Redesigning a minibinder against PaaH

PaaH is a 3-hydroxyacyl-CoA dehydrogenase, and the binder is a helical protein of 75 residues. The target site is formed by several helices and the loops beside them, and it mixes hydrophobic patches with polar and basic side chains. Nothing here was made or tested, so all structures and binding effects are predictions.

Target sequence: MNEKAQIAVIGAGLMGHGIAQVFAHAGHLVTVHDASAQALATLRERIARNLRDLGQDPAAAERVFPVESLADCVASADVVIECGPENLTFKRDLFARLEELCPPHTLLASNTSVMPITSIMRGLRSGHRAMGTHWWNPPYLVPLVEVIKTPDTDPALAQQMFDLLAACGKTPAMVEKDVPGFIGNRLQHALWREAVAIVAEGICDAETVDTVVKASFGRRLPVLGPLENADLVGTDLTLAIHETVLPAIDATPAPSPYLKQLVAEGRLGMKSGEGFRRWTPEQQAELRERVLNHLKAMNHAEGR

Starting binder, the first lead: RKATPEELEEIVVRAYERLEELFINGELRAEEVALENFQKDSPQYQVLRQVAEEYGVDDLDELLLAFEKYMYYYN

Backbone model:
Amino acid sequence: MNEKAQIAVIGAGLMGHGIAQVFAHAGHLVTVHDASAQALATLRERIARNLRDLGQDPAAAERVFPVESLADCVASADVVIECGPENLTFKRDLFARLEELCPPHTLLASNTSVMPITSIMRGLRSGHRAMGTHWWNPPYLVPLVEVIKTPDTDPALAQQMFDLLAACGKTPAMVEKDVPGFIGNRLQHALWREAVAIVAEGICDAETVDTVVKASFGRRLPVLGPLENADLVGTDLTLAIHETVLPAIDATPAPSPYLKQLVAEGRLGMKSGEGFRRWTPEQQAELRERVLNHLKAMNHAEGR
Amino acid sequence: RKATPEELEEIVVRAYERLEELFINGELRAEEVALENFQKDSPQYQVLRQVAEEYGVDDLDELLLAFEKYMYYYN
Repeated sequence: MNEKAQIAVIGAGLMGHGIAQVFAHAGHLVTVHDASAQALATLRERIARNLRDLGQDPAAAERVFPVESLADCVASADVVIECGPENLTFKRDLFARLEELCPPHTLLASNTSVMPITSIMRGLRSGHRAMGTHWWNPPYLVPLVEVIKTPDTDPALAQQMFDLLAACGKTPAMVEKDVPGFIGNRLQHALWREAVAIVAEGICDAETVDTVVKASFGRRLPVLGPLENADLVGTDLTLAIHETVLPAIDATPAPSPYLKQLVAEGRLGMKSGEGFRRWTPEQQAELRERVLNHLKAMNHAEGR
Repeated sequence: RKATPEELEEIVVRAYERLEELFINGELRAEEVALENFQKDSPQYQVLRQVAEEYGVDDLDELLLAFEKYMYYYN
């Protein structure tokens, strides 16, 4: 895929506008269709405002072209990213239309995270060019895009999508099987399960768990992934450690009774003022601000 | 009263659509719609309550969780 690939985005809402921004910032011409005339009318300014807030060139929004006709939006597209309503029937009908309206070479992708990509794409005559691209909100701050293959997806075409996303400054990850949680959510919730177990066993409190993570391996995670770390120390050492540690780690395939108890007691988190810990409104606002500023700083340092 | 399972799905989807309208119209910023900002005085909560009232639903407990779950997967 060359630098000037023509991108079509279906949907001008929260995800679609942000996805259009990413491609436009990377220099691509982007057509965007939405059934809402108002969504199209405000699209460029919503993108330009985000770009200014990031210290980026708001003129990139001029590469985004709102288009009232679906057919016109995708007529010359090399890639379509679909961000429409999370309704299976709607998406299946839409991809059947896209198959008819797009050039034969066009890559077809859905951004859904709530339904199997395979279910959306079932029945397409050209299912080999259809895949998932799971973007994380906001797409202009979170670099990961999971590229999800169905059993029908042509691996070479999935690789083209991967390479396009990488060229746009994203960090694509190929997901070889369309499974629940893809990759990121599975890893995240394995960590959260053990964090909850540590508190439930009385090893330490929640604040201490978070301190340990942030002050130890969490500091290295942007550079050193878990399997890179396993190779750094050796798979023989990793195996030996796992033989000792894994029997103590929570492997229960169900929610923790401790977490259930918190919920039953109305300790719902920041929204209730208390969850695993107590939270003042000031503490909540401060943490939210720090997370946002951290993501901006990381993207800037990485040249994103 | 509580929402039926069918009403719960409908209310959540309509509430999300209304939030997107506010964002599209410039009345909300993208960060204001983010799940981590969902609190009782937030736009998300107010929109959910308004839509629930249109269905005659005043027990929001299941709706809040369903809406947060929907937003988690969408955001």

We begin with I24L in the binder's first helix, where the isoleucine rests against target Q38, A39 and R46 and its backbone hydrogen-bonds to T42. The replacement sharply reduces predicted binding. No reliable pose emerges, which suggests that this spot reads side-chain shape as well as hydrophobicity.

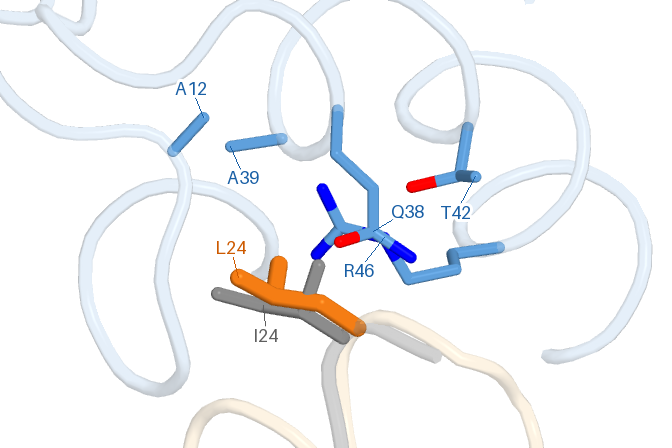
I24L by target Q38, A39, T42 and R46, with the old side chain gray, the new one orange and target residues blue. Dashes in these pictures mark polar contacts in a single prediction; the text goes by what most predictions agree on, which may be fewer bonds.

Y70P and N75R come together. Binder Y70 grazes target E86, and the terminal N75 lies against target N137. The model says the pair greatly weakens the interface, and it cannot place the binder with confidence. Proline may disrupt the fourth helix, though arginine could also be responsible.

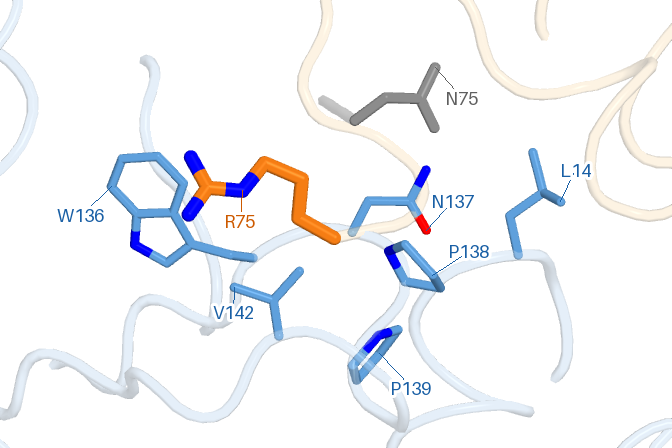
N75R, laid onto the earlier pose, near target W136, N137 and P138.

E36Q and Q39N alter a binder loop, where the E36 backbone hydrogen-bonds to target R288 and Q39 brushes Q284 and R288. This variant probably binds no differently from the current lead. Binder Q36 keeps the bond, which needs no particular side chain, and N39 settles against target K271.

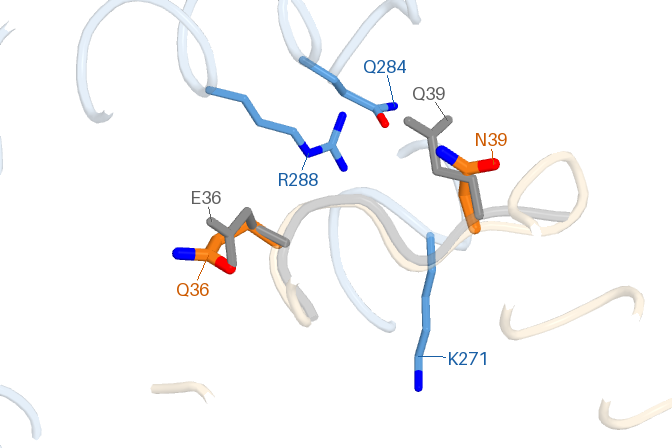
Q39N and E36Q with target K271, Q284 and R288.

R29Y replaces a binder arginine that forms a salt bridge with target D53 while lying against the like-charged R49. The predicted effect is neutral. Tyrosine keeps only the R49 contact, so relief of repulsion may offset the lost bridge.

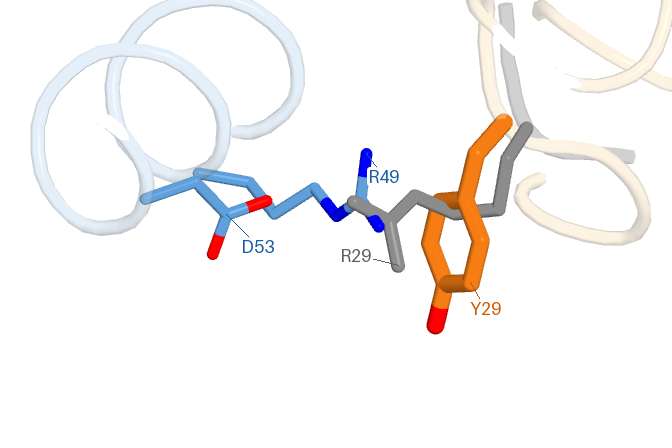
R29Y beside target R49 and D53.

Next are Y16W, A30S and Y70V. Binder Y16 leans on target L14, A30 skims L14 and Y140, and Y70 skims E86. Together they do essentially nothing to predicted binding. Tryptophan still covers target L14, while serine and valine make only glancing contacts, so these positions seem to have some latitude.

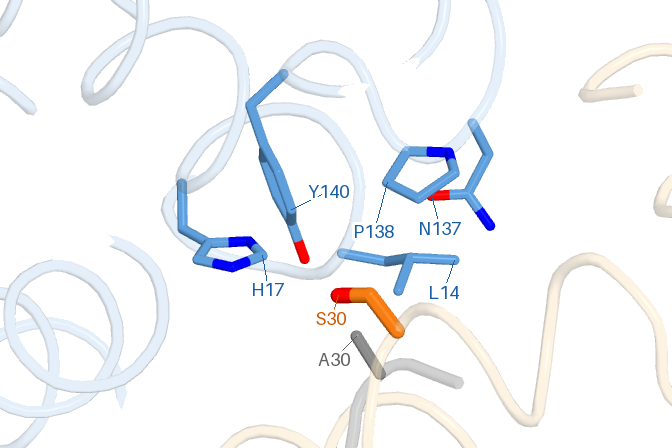
A30S among target L14, H17, N137, P138 and Y140.

E20K reverses the charge of a binder glutamate that touches target L14 and hydrogen-bonds to its backbone. The model says this weakens the interface drastically, leaving no convincing pose. A carboxylate can accept a hydrogen bond from a backbone amide and lysine cannot, which is the likely explanation.

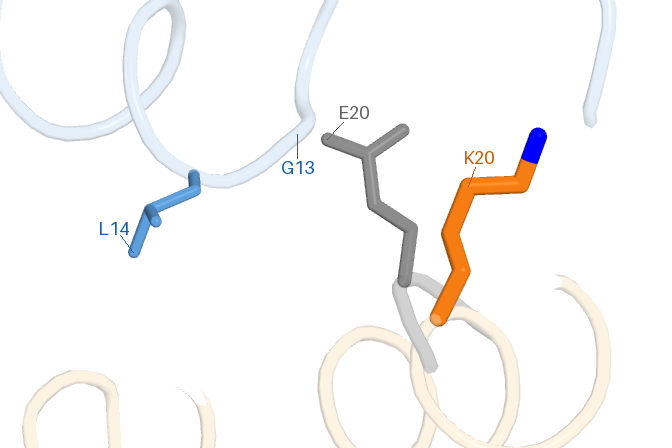
E20K next to target G13 and L14.

F23E is paired with Y73W. Binder F23 sits against target G13, L14, H17 and R46, while Y73 touches V114 and bonds to S113 through its backbone. This is probably a stronger binder, and it becomes the current lead. Binder E23 adds a hydrogen bond to target H17 and a salt bridge with R46, and W73 keeps the tyrosine's contacts. Nearby, binder R29, A30 and E31 gain hydrogen bonds to target N50, N137 and Y140, respectively. An acid plausibly suits this basic patch, but the pair shares the credit.

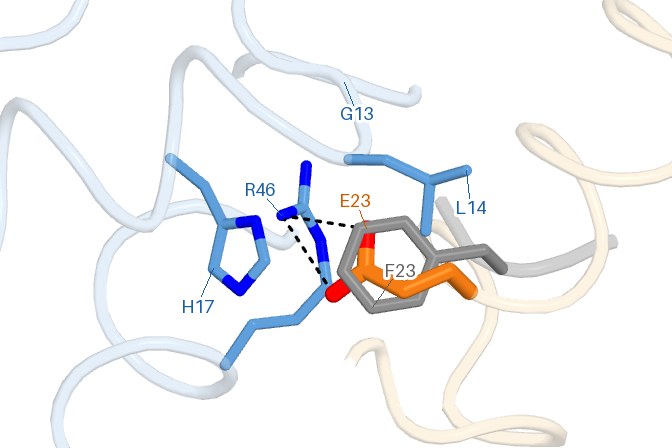
F23E with target G13, L14, H17 and R46.

L28I, R29Q and L35P follow. Binder L28 grazes target R49, R29 engages R49, N50 and D53, and L35 nestles against R288, V291 and L292. The prediction is unfavorable. Binder Q29 hydrogen-bonds to all the arginine's partners, but I28 and P35 make no lasting contact. I suspect the lost leucine packing at 35, although the replacements are not separated.

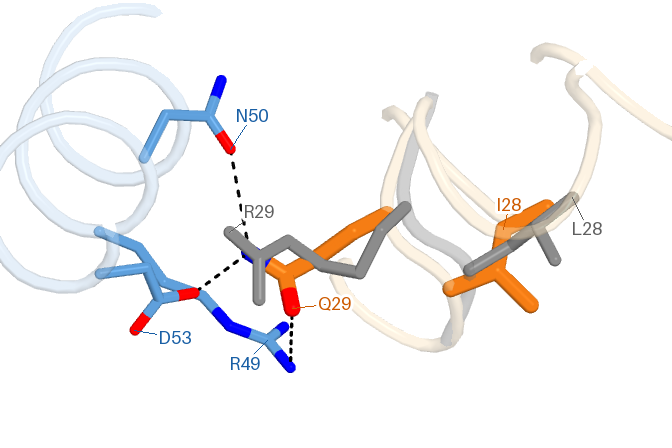
R29Q and L28I near target R49, N50 and D53.

E36F replaces a binder glutamate that, in the current lead, only brushes target R288. It improves predicted binding and is carried forward. The F36 backbone hydrogen-bonds to target R288, and binder N37 shifts against that arginine, leaving target M270 and Q284. The ring has no evident partner, so the benefit may come from how the loop sits.

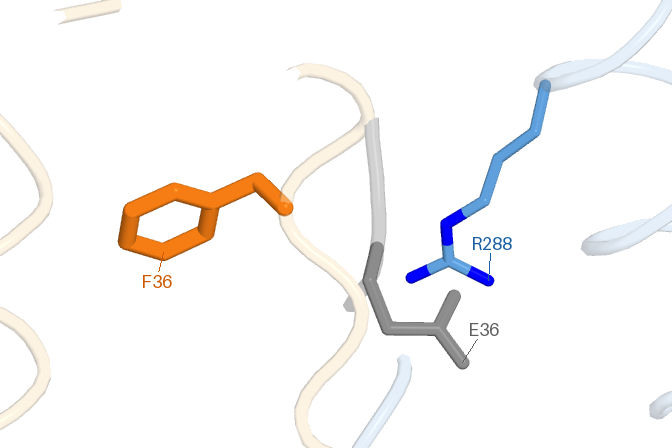
E36F beside target R288.

I24V, N25L and Y70M are tried together. Binder I24 occupies its place by target Q38, A39, T42 and R46, N25 hydrogen-bonds to Q38, and Y70 now rests on E86. The model says the interface holds about level. Valine preserves the isoleucine's contacts, L25 trades a hydrogen bond for packing, and M70 just reaches target V114. Valine branches at the beta carbon like isoleucine, which may be what leucine lacked at 24.

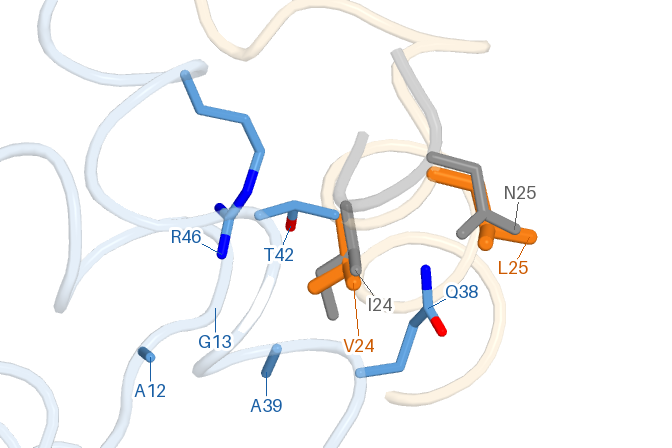
I24V and N25L by target Q38, A39, T42 and R46.

K40P changes a binder loop residue with no persistent target contact. The variant probably binds much like the current lead. Proline also stays clear of the target, and the loop apparently accommodates it.

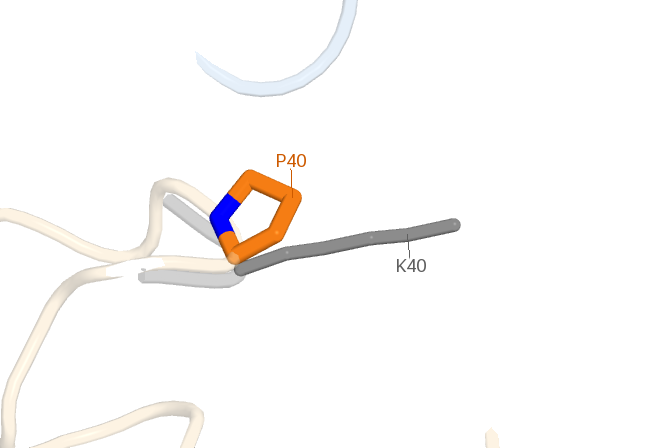
K40P, with no target residue close enough to draw.

R29Q returns with E31W and N37W. Binder R29 bridges to target D53, E31 hydrogen-bonds to Y140 and touches L292, and N37 lies against R288. The forecast is unfavorable. The salt bridge and the Y140 bond go, W37 loses contact, and the backbones of binder L35 and F36 release target R288. The bulky rings may displace this stretch, though R29Q, common to both weakened variants that carry it, could contribute.

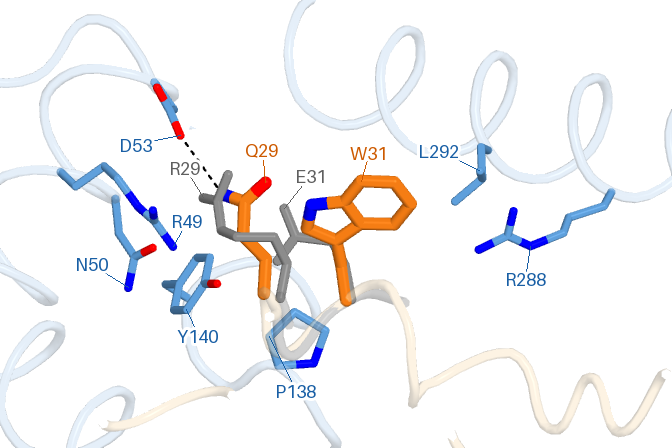
E31W and R29Q with target R49, N50, D53, Y140 and L292.

Then come E23K, I24T and Y70A. Binder E23 bonds to target H17 and R46, I24 sits by Q38, A39 and R46, and Y70 touches E86. Predicted binding falls steeply, and no dependable pose remains. Lysine facing target R46 should be repelled, and threonine makes a hydrophobic contact more polar, but I cannot apportion the loss.

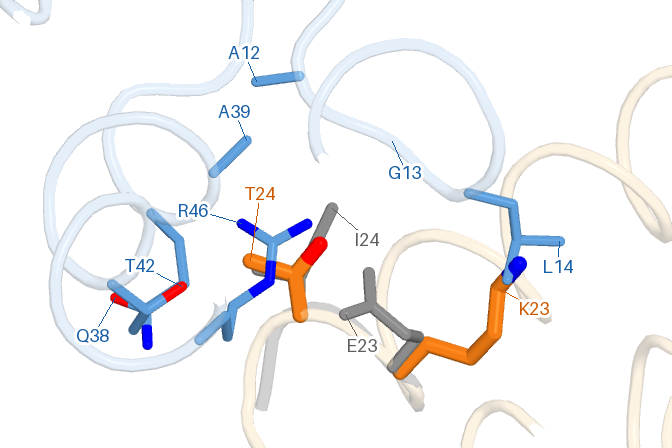
I24T and E23K, laid onto the earlier pose, near target L14, Q38, T42 and R46.

Y74H replaces a binder tyrosine that contacts target M15, hydrogen-bonds to E86 and pairs backbones with N137. The model leaves binding about where it was. Histidine retains only the E86 interaction, suggesting that the others are dispensable.

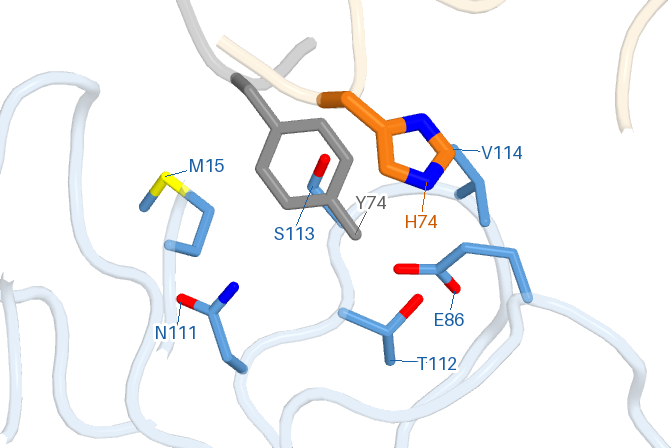
Y74H near target M15, E86 and S113.

E23Y is combined with F36N. Binder E23 holds target H17 and R46, and the F36 backbone bonds to R288. This is probably a far weaker binder than the current lead. Tyrosine hydrogen-bonds to both H17 and R46 of the target but offers no salt bridge, and binder R29 and A30 lose their bonds to target N50 and N137. Binder N36 keeps its backbone bond. The missing charge is a plausible cause, though losing phenylalanine may also matter.

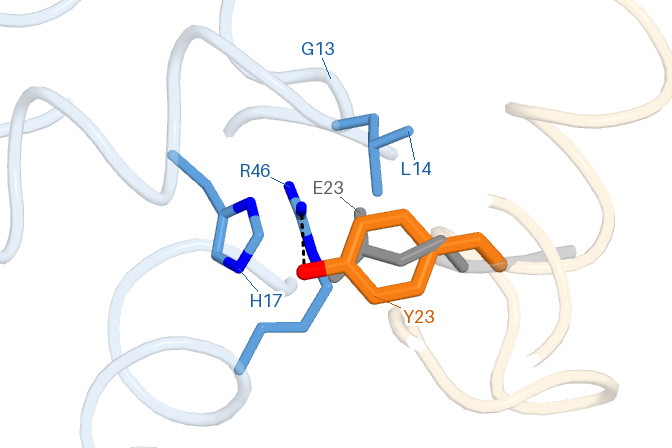
E23Y with target G13, L14, H17 and R46.

Q39A, Q44L and Y74S are introduced together. Binder Q39 now hydrogen-bonds to target Q284 and the M270 backbone, Q44 has no regular partner, and Y74 contacts M15, E86 and N137. The prediction is favorable, making this the current lead. The new side chains touch little or nothing, but binder F38 comes against target K271 and Y72 regains a hydrogen bond to target N185. Smaller residues may let their neighbors seat better, although the contacts do not fully explain the gain.

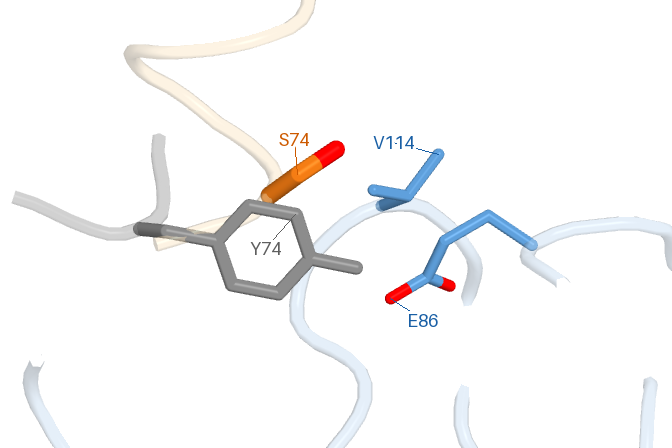
Y74S, with the old binder laid onto the new pose, near target E86 and V114.

That variant is the best overall, carrying F23E, E36F, Q39A, Q44L, Y73W and Y74S. It is predicted to bind far better than the start, with a confidently modelled interface.

Final binder: RKATPEELEEIVVRAYERLEELEINGELRAEEVALFNFAKDSPLYQVLRQVAEEYGVDDLDELLLAFEKYMYWSN

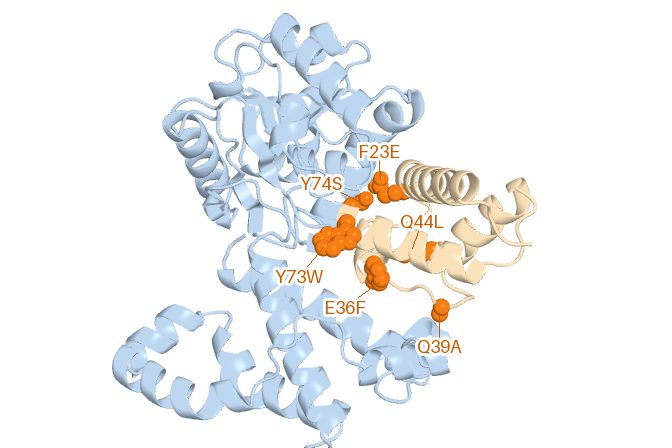
The final complex, with the target pale blue, the binder pale orange and side chains that differ from the start as orange spheres.

The predictions favor a first helix with glutamate at binder 20 for the target L14 backbone, glutamate at 23 for target H17 and R46, and isoleucine or valine at 24. In the middle of the binder they favor phenylalanine at 36 and, less certainly, leucine at 35 and asparagine at 37, all gathered around target R288. The best design also keeps binder E31 on target Y140, E68 on K271, and Y72, W73 and N75 along N185, S113 and N137, though none is varied alone. Binder positions 40, 70 and 74 accept some variety, and small residues at 39 and 74 accompany a predicted gain. The clearest things to avoid are lysine at 20 and leucine at 24. Lysine or tyrosine at 23, proline at 35 or 70, and tryptophan at 31 or 37 are also suspect, on evidence from combined replacements only.